The target is a DUF35 domain-containing protein from Kocuria.

Target sequence: MVIEVELREWEQQCCGEPFRIGSTVTWKLVARDPGEDSGRPVPGYWAEHHDQTPEHVPHLPVTGVVRSAQALHYAFDEGANPGEMIIRPGSEVAVELDAVPGAGTQLPGCTREHEVLAYRVQLEVADDAVLPVYVPDE

Starting nanobody binder, numbered sequentially along its chain: ELQLVESGGGLVQAGGSLTVSCAASGFTDDSYIQGWSRQAPGKERELVAYIPPNGSTKYEDTVKGRFTISRDNAKNTLYLQMNSLKPEDTAMYYCARFDAEDLAIRYWGQGTQVTVSG

Folding the sequences together gives this model.
């Protein structure tokens, strides 16, 4: 089965190994909130590399093969508070990648336009793979 | 109210040193990436250095070895020590906090001017 995994760019730059289409990876996954607005055709997960997920939130290592990867670019607008910047609605641009760089790469540009915040990966896992369940934060 | 206030900017000769500070107030958790950016006249704002929640510092290539980012979480203050300053380091320096888990929101201060003559 194929699952959708998002990697926060700062976690990949901090602590991630480089990978490419066809790589086998093992990532600690956390299920995304199913109440998020999505036209997403597959289940969604976050990968976390910094070991700070609370104990009560299900998170576990999942092994799979990378089938696609995209860099997610966003623009920002001023928010309601002084100095606050919020993602501009509808500004996401997904750029297909053959490979995703690992830790120790250059800092990304930090402008109001076209900033990479995450990588979106389609990960092929075994049909009997154990995946984390979503638990509401209550 | 969430607020970031920079201080310590000024005029300095090329080859000199300067430390800028950022006092934060109203932030109630530790899930922020803390960093410095700068914007020179006629240029885009660029991220100069940051500290993610796990403490692993990162630097833009042209400042590596010259600039040091540090934080004092007890004082809720972020620092940028700048050594071997060059005229091209002249910029408005902004401190920033980015939510490490909710990527949708960023906070910036008003900036402090650093001018390197030389």

All structures and binding effects here are computed rather than measured, and would need confirming by experiment.

Round 1: Is P53E+R106Y affinity-enhancing, affinity-reducing or neutral?

Prediction: Strongly affinity-reducing. In the starting binder, P53 in CDR2 touches target W10, while R106 in CDR3 lies against target F76, pairs backbones with M85 and forms a salt bridge with E115. The variant cannot be placed reliably, so the starting design remains the template, the best design so far.

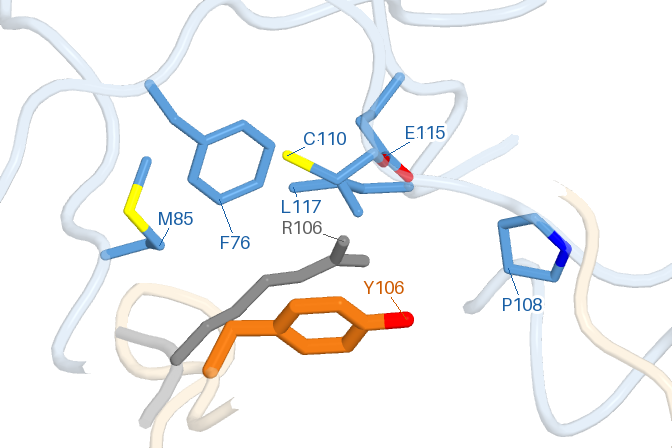
R106Y near target F76, M85, P108, C110, E115 and L117, with the old side chain gray, the new one orange and target residues blue. Throughout, dashed lines are the polar contacts of just the one model drawn; the text follows the consensus of the predictions, so the two can differ.

Round 2: Is binding impaired by Y50F+A104D?

Prediction: Not at all; it's enhanced. Shedding its hydroxyl, CDR2 position 50 trades target L107 for Q13 and C14. In CDR3, D104 keeps alanine's backbone hydrogen bond to target I87 but loses the packing there. Either swap could be responsible, and both enter the template.

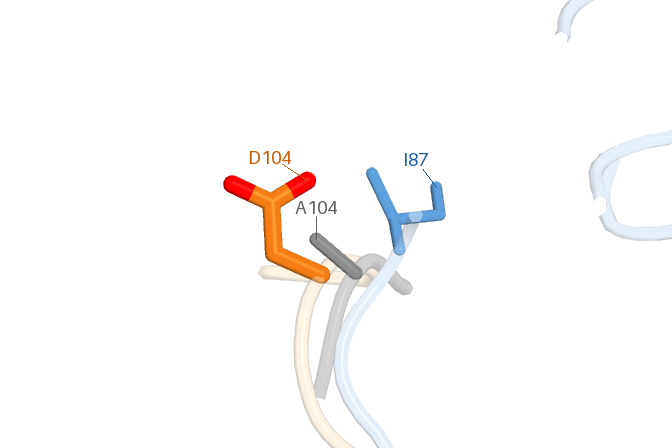
A104D beside target I87.

Round 3: Does I33N+Y107R cost anything in binding?

Prediction: Yes, a great deal. In the template, I33 in CDR1 rests against target W10, and Y107 in CDR3 hydrogen-bonds to target E84. No dependable complex emerges with the swaps. Polar asparagine may suit the tryptophan ring poorly, and arginine may not replace tyrosine's flat ring, despite the nearby negative charge.

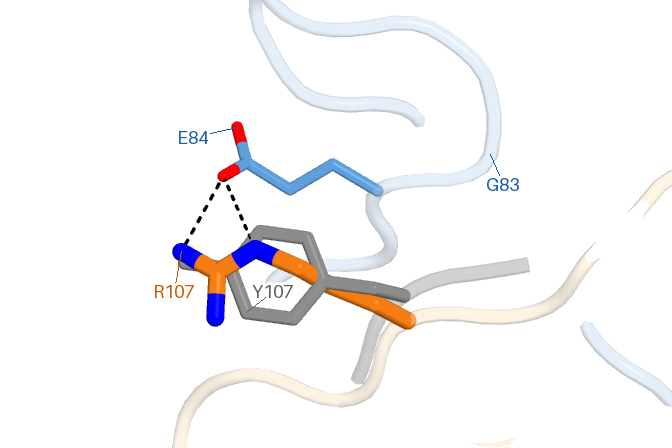
Y107R beside target G83 and E84.

Round 4: How would I33V change the interaction?

Prediction: It would strengthen it. Valine, one carbon smaller, still meets target W10. Elsewhere, binder N54 reaches target H50 and binder W108 leaves target R112. A compact hydrophobic side chain may let the loops settle better around the tryptophan. V33 joins the template.

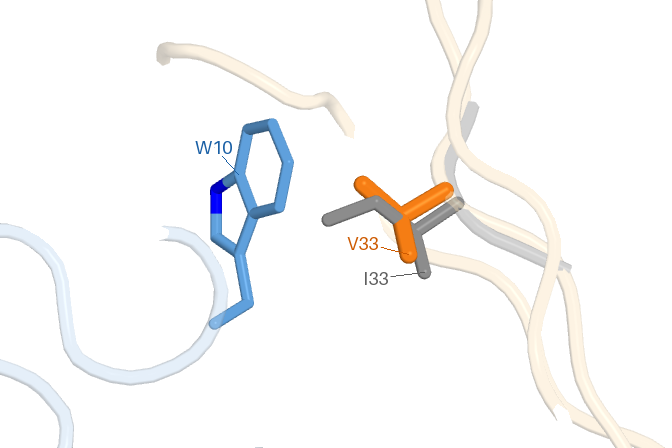
I33V beside target W10.

Round 5: Does A100R+R106G do anything to binding at all?

Prediction: Yes, it weakens it sharply. A100 in CDR3 sits against target W10 and hydrogen-bonds to it through the backbone, while binder R106 touches target F76 and G109. The variant has no trustworthy placement. Arginine may crowd the first site, and glycine may loosen the backbone paired with target M85.

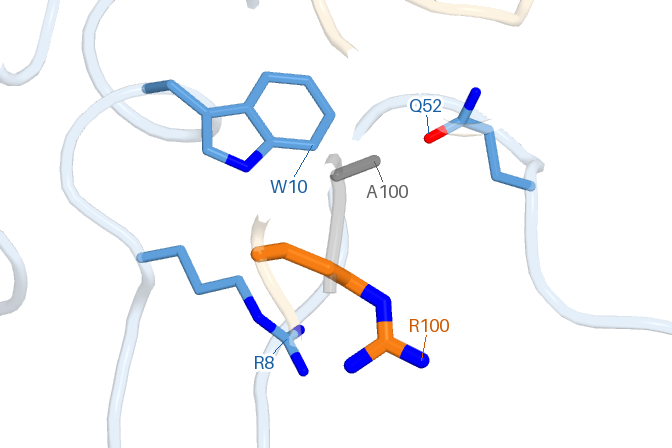
A100R laid onto the earlier design's pose, near target R8, W10 and Q52.

Round 6: Does F50Y+D104Y enhance affinity, reduce it or leave it alone?

Prediction: It reduces it. With its hydroxyl back, binder position 50 gives up target Q13, C14 and L107 for W10. Binder Y104 holds target I87 as aspartate does. The changed contacts point toward position 50, though the swaps are not separated.

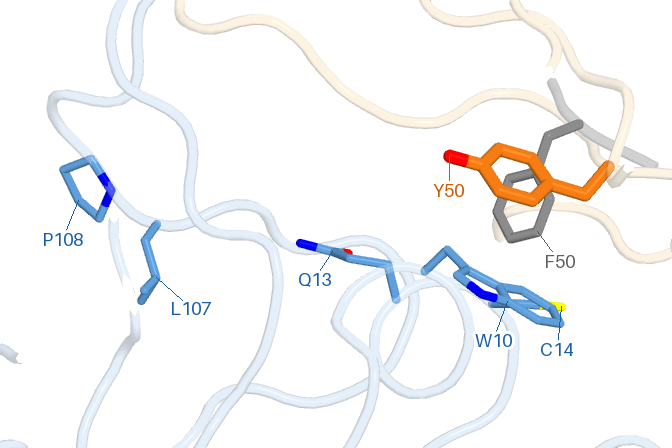
F50Y among target W10, Q13, C14, L107 and P108.

Round 7: Is binding impaired by F50Y+Y107H?

Prediction: Yes, severely. Binder Y50 again shifts to target W10, and binder H107 touches target E84 without tyrosine's hydrogen bond, perhaps because it is shorter. The binder's N-terminus also lets go of target N81 and P82. The template stands.

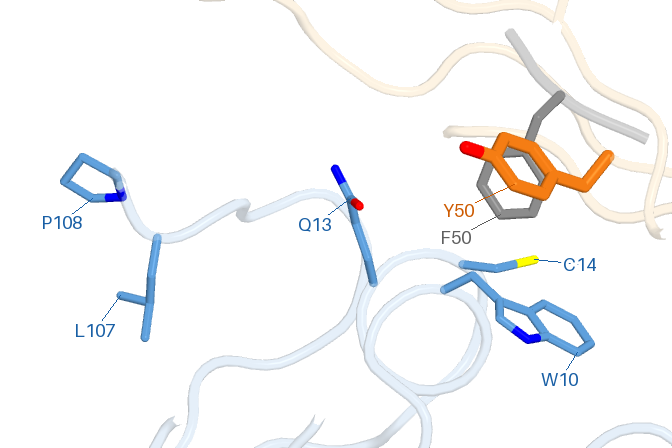
F50Y with target W10, Q13, C14, L107 and P108.

Round 8: Is there a binding cost to L103R+R106T?

Prediction: Yes, a large one. L103 in CDR3 nestles against target R8 and L117, so arginine there could meet a like charge. Threonine at binder 106 probably lacks the reach to target F76. Both ideas are tentative, since no convincing bound arrangement is found.

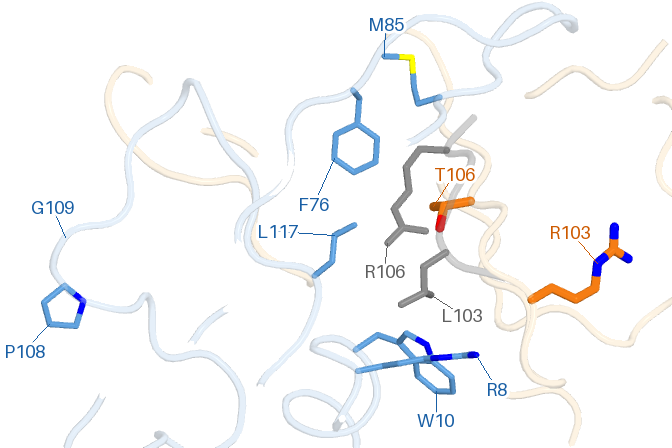
L103R and R106T near target R8, W10, F76, M85, P108, G109 and L117.

Round 9: How would D104W+I105K change the interaction?

Prediction: It would strengthen it. Binder W104 keeps the backbone bond to target I87 and adds contact with I86. Next to it, K105 preserves isoleucine's contacts with target E84 and I86, and its positive tip adds a salt bridge to E84. Binder framework residues E44 and R45 also engage the target's P108–C110 loop, though some contacts elsewhere lapse. Both swaps enter the template.

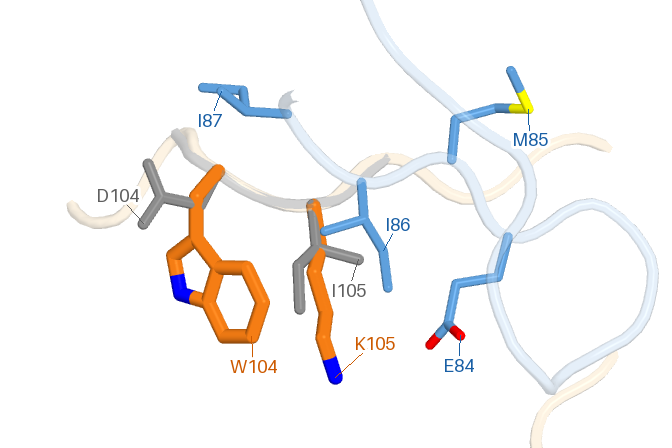
D104W and I105K along target E84, M85, I86 and I87.

Round 10: Does K105H+Y107K affect binding at all?

Prediction: Yes, it weakens it greatly. Binder H105 retains target I86 but loses E84, salt bridge included. Binder K107 hydrogen-bonds to the backbone of target P82 instead of to E84. A looser hold on that glutamate plausibly explains the drop.

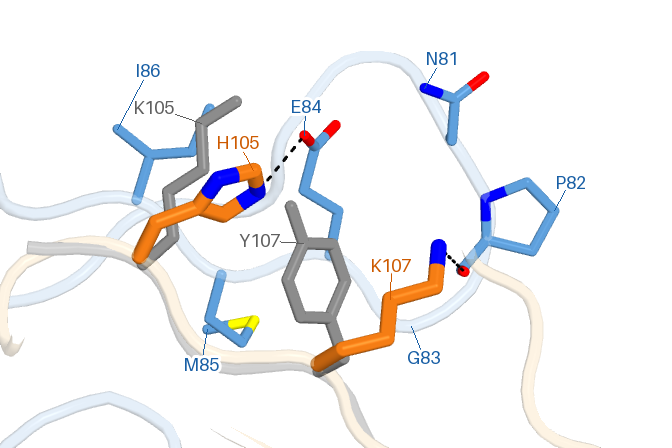
K105H and Y107K along target N81, P82, G83, E84, M85 and I86.

Round 11: Is E101G+Y107R affinity-enhancing, affinity-reducing or neutral?

Prediction: Strongly affinity-reducing. E101 in CDR3 leans on target R8 and bonds to it through the backbone, while binder Y107 holds target E84. The variant's position on the target is uncertain. Glycine may make the loop too flexible, but Y107R also features in round 3's decline.

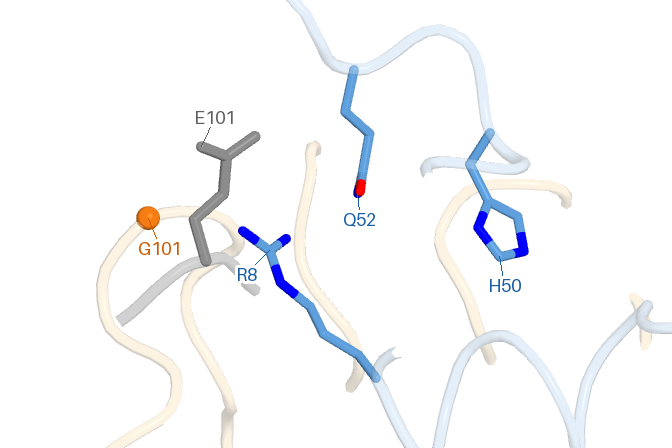
E101G near target R8, H50 and Q52.

Round 12: Is binding impaired by P53T+W104M?

Prediction: No, it's roughly preserved. Binder T53 turns proline's simple contact with target Q52 into a hydrogen bond. Binder M104 loses target I86 but stays paired with I87. The effects may be small or may cancel, and the template is unchanged.

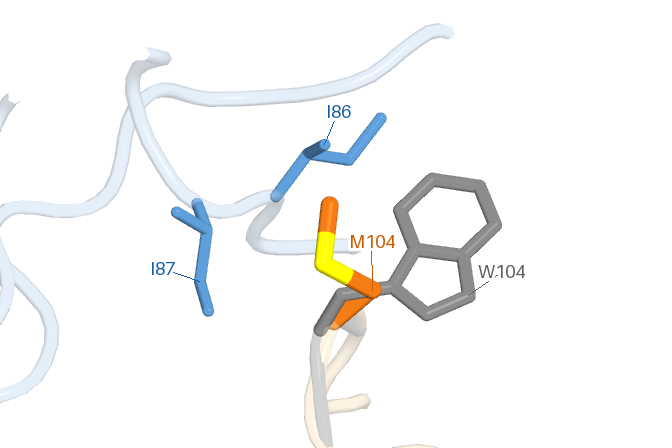
W104M beside target I86 and I87.

Round 13: Does K58M+A100V cost anything in binding?

Prediction: No real cost; binding holds. In CDR2, M58 adds target Q13 and G104 to lysine's contact with C14. The bulkier binder V100 still touches target W10, but backbone bonds from binder 100 and 101 to target W10 and R8 disappear. Gains may offset losses, and neither swap is kept.

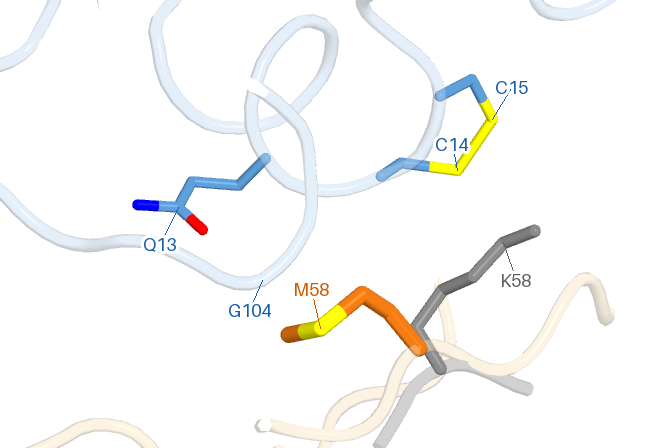
K58M near target Q13, C14, C15 and G104.

Round 14: How would W104D change the interaction?

Prediction: It likely wouldn't change it. Both residues touch target I87 and bond to it backbone to backbone, which needs no particular side chain. This suggests that I105K supplies the gain in round 9. The template keeps W104.

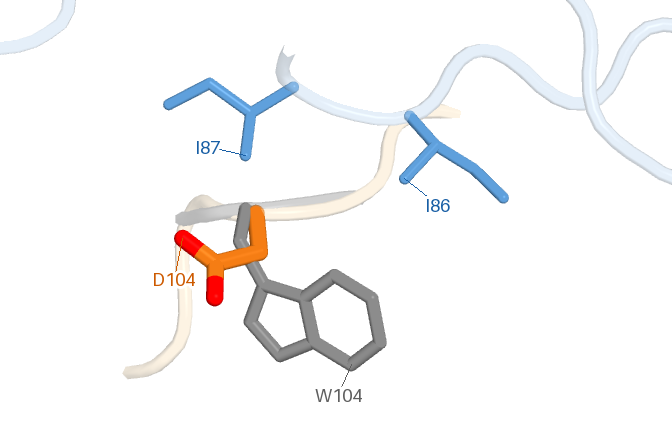
W104D beside target I86 and I87.

Round 15: Does F50M+W104D do anything to binding?

Prediction: Yes, it strengthens it. Binder M50 keeps target Q13 and C14 while also reaching W10, and binder A100 gains a backbone bond to target R8. Since W104D alone is neutral, the credit probably goes to methionine, whose flexible chain may fit this patch better than a rigid ring. Both swaps enter the template.

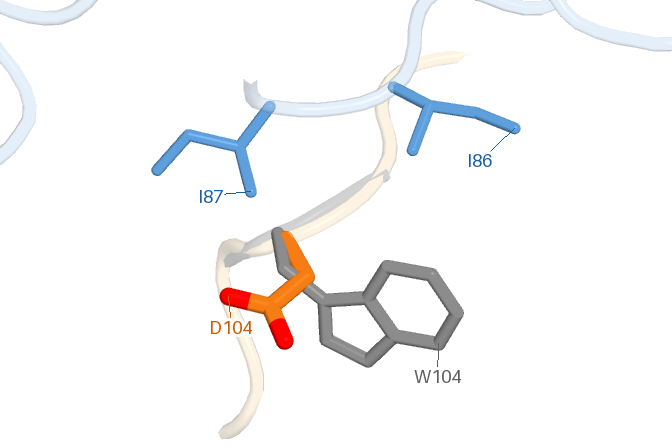
W104D with target I86 and I87.

Round 16: Does E101D+K105T enhance affinity, reduce it or leave it alone?

Prediction: It reduces it. Binder D101 gains a salt bridge to target R8, but T105 trades target I86 for E84, and the binder's framework loses touch with target C110 and R112. Those losses may outweigh the new charge pair. K105 has no salt bridge in this template, so losing one is not the explanation.

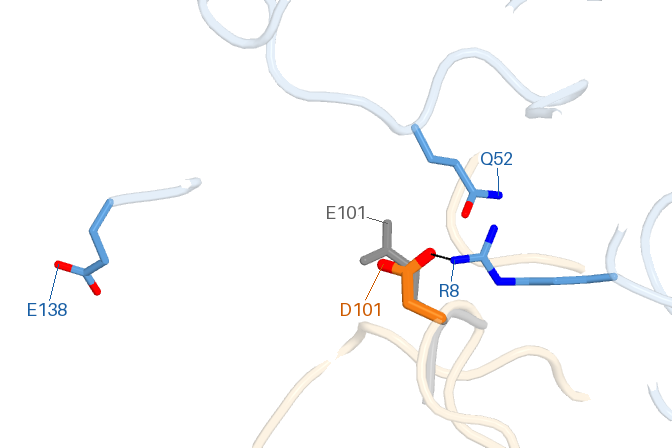
E101D near target R8, Q52 and E138.

Round 17: Is binding impaired by M50Y+K105I?

Prediction: Yes, heavily. Binder Y50 hydrogen-bonds to the backbone of target W10 but forfeits methionine's snug fit across W10, Q13 and C14. Binder I105 touches target E84 and I86 without lysine's charge. Each swap undoes an apparently helpful change, so both may contribute.

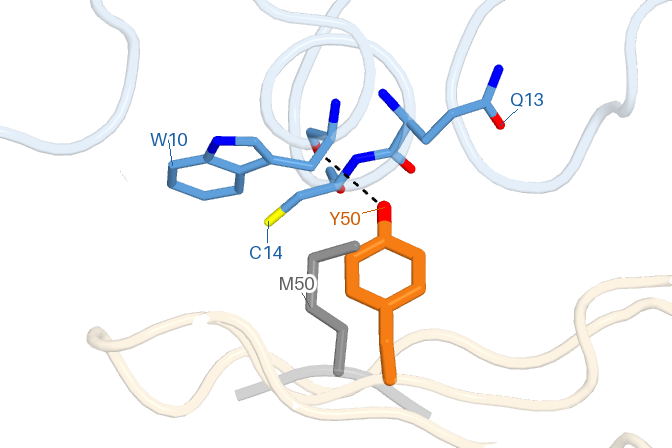
M50Y beside target W10, Q13 and C14.

Round 18: Is there a binding cost to K58L+K105T?

Prediction: No, binding stays about level. Binder L58 adds target Q13 alongside C14, and binder T105 again trades target I86 for E84. Either threonine is tolerated, which would implicate E101D in round 16, or leucine compensates for it. The template stands.

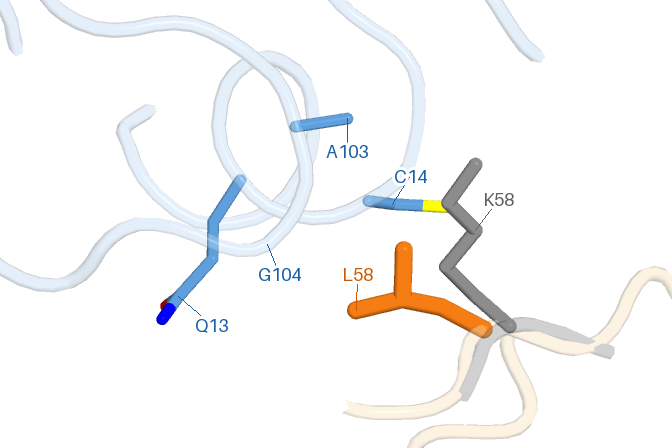
K58L near target Q13, C14, A103 and G104.

Which design comes out best?

The round 15 template, which carries I33V+Y50M+A104D+I105K, is predicted to bind far better than the start, with a confidently modelled interface.

Final sequence: ELQLVESGGGLVQAGGSLTVSCAASGFTDDSYVQGWSRQAPGKERELVAMIPPNGSTKYEDTVKGRFTISRDNAKNTLYLQMNSLKPEDTAMYYCARFDAEDLDKRYWGQGTQVTVSG

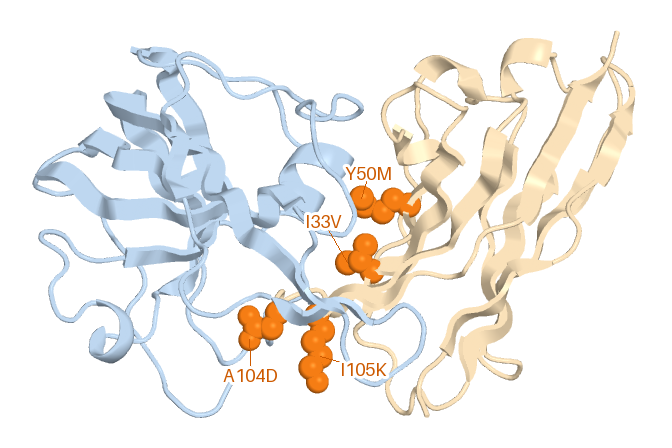
The final complex, with the target pale blue, the binder pale orange and side chains that differ from the start as orange spheres.

What does this target want from a binder?

The predictions favor a CDR3 whose backbone pairs with target I87, M85 and G83 through binder positions 104, 106 and 108. Binder 104 accepts aspartate or tryptophan about equally, while 105 appears to prefer lysine to isoleucine. They also favor keeping binder R106 against target F76 and E115, and binder Y107 bonded to target E84. Every variant replacing either fares far worse, although each carries a second swap.

Around target W10, the predictions favor modest hydrophobic side chains: valine at binder 33, alanine at 100, and methionine at 50, which also covers target Q13 and C14. Binder E101 and L103 supply the contacts with target R8. With the same caution about paired swaps, the choices to avoid are tyrosine at binder 50, asparagine at 33, arginine at 100 or 103, and glycine at 101.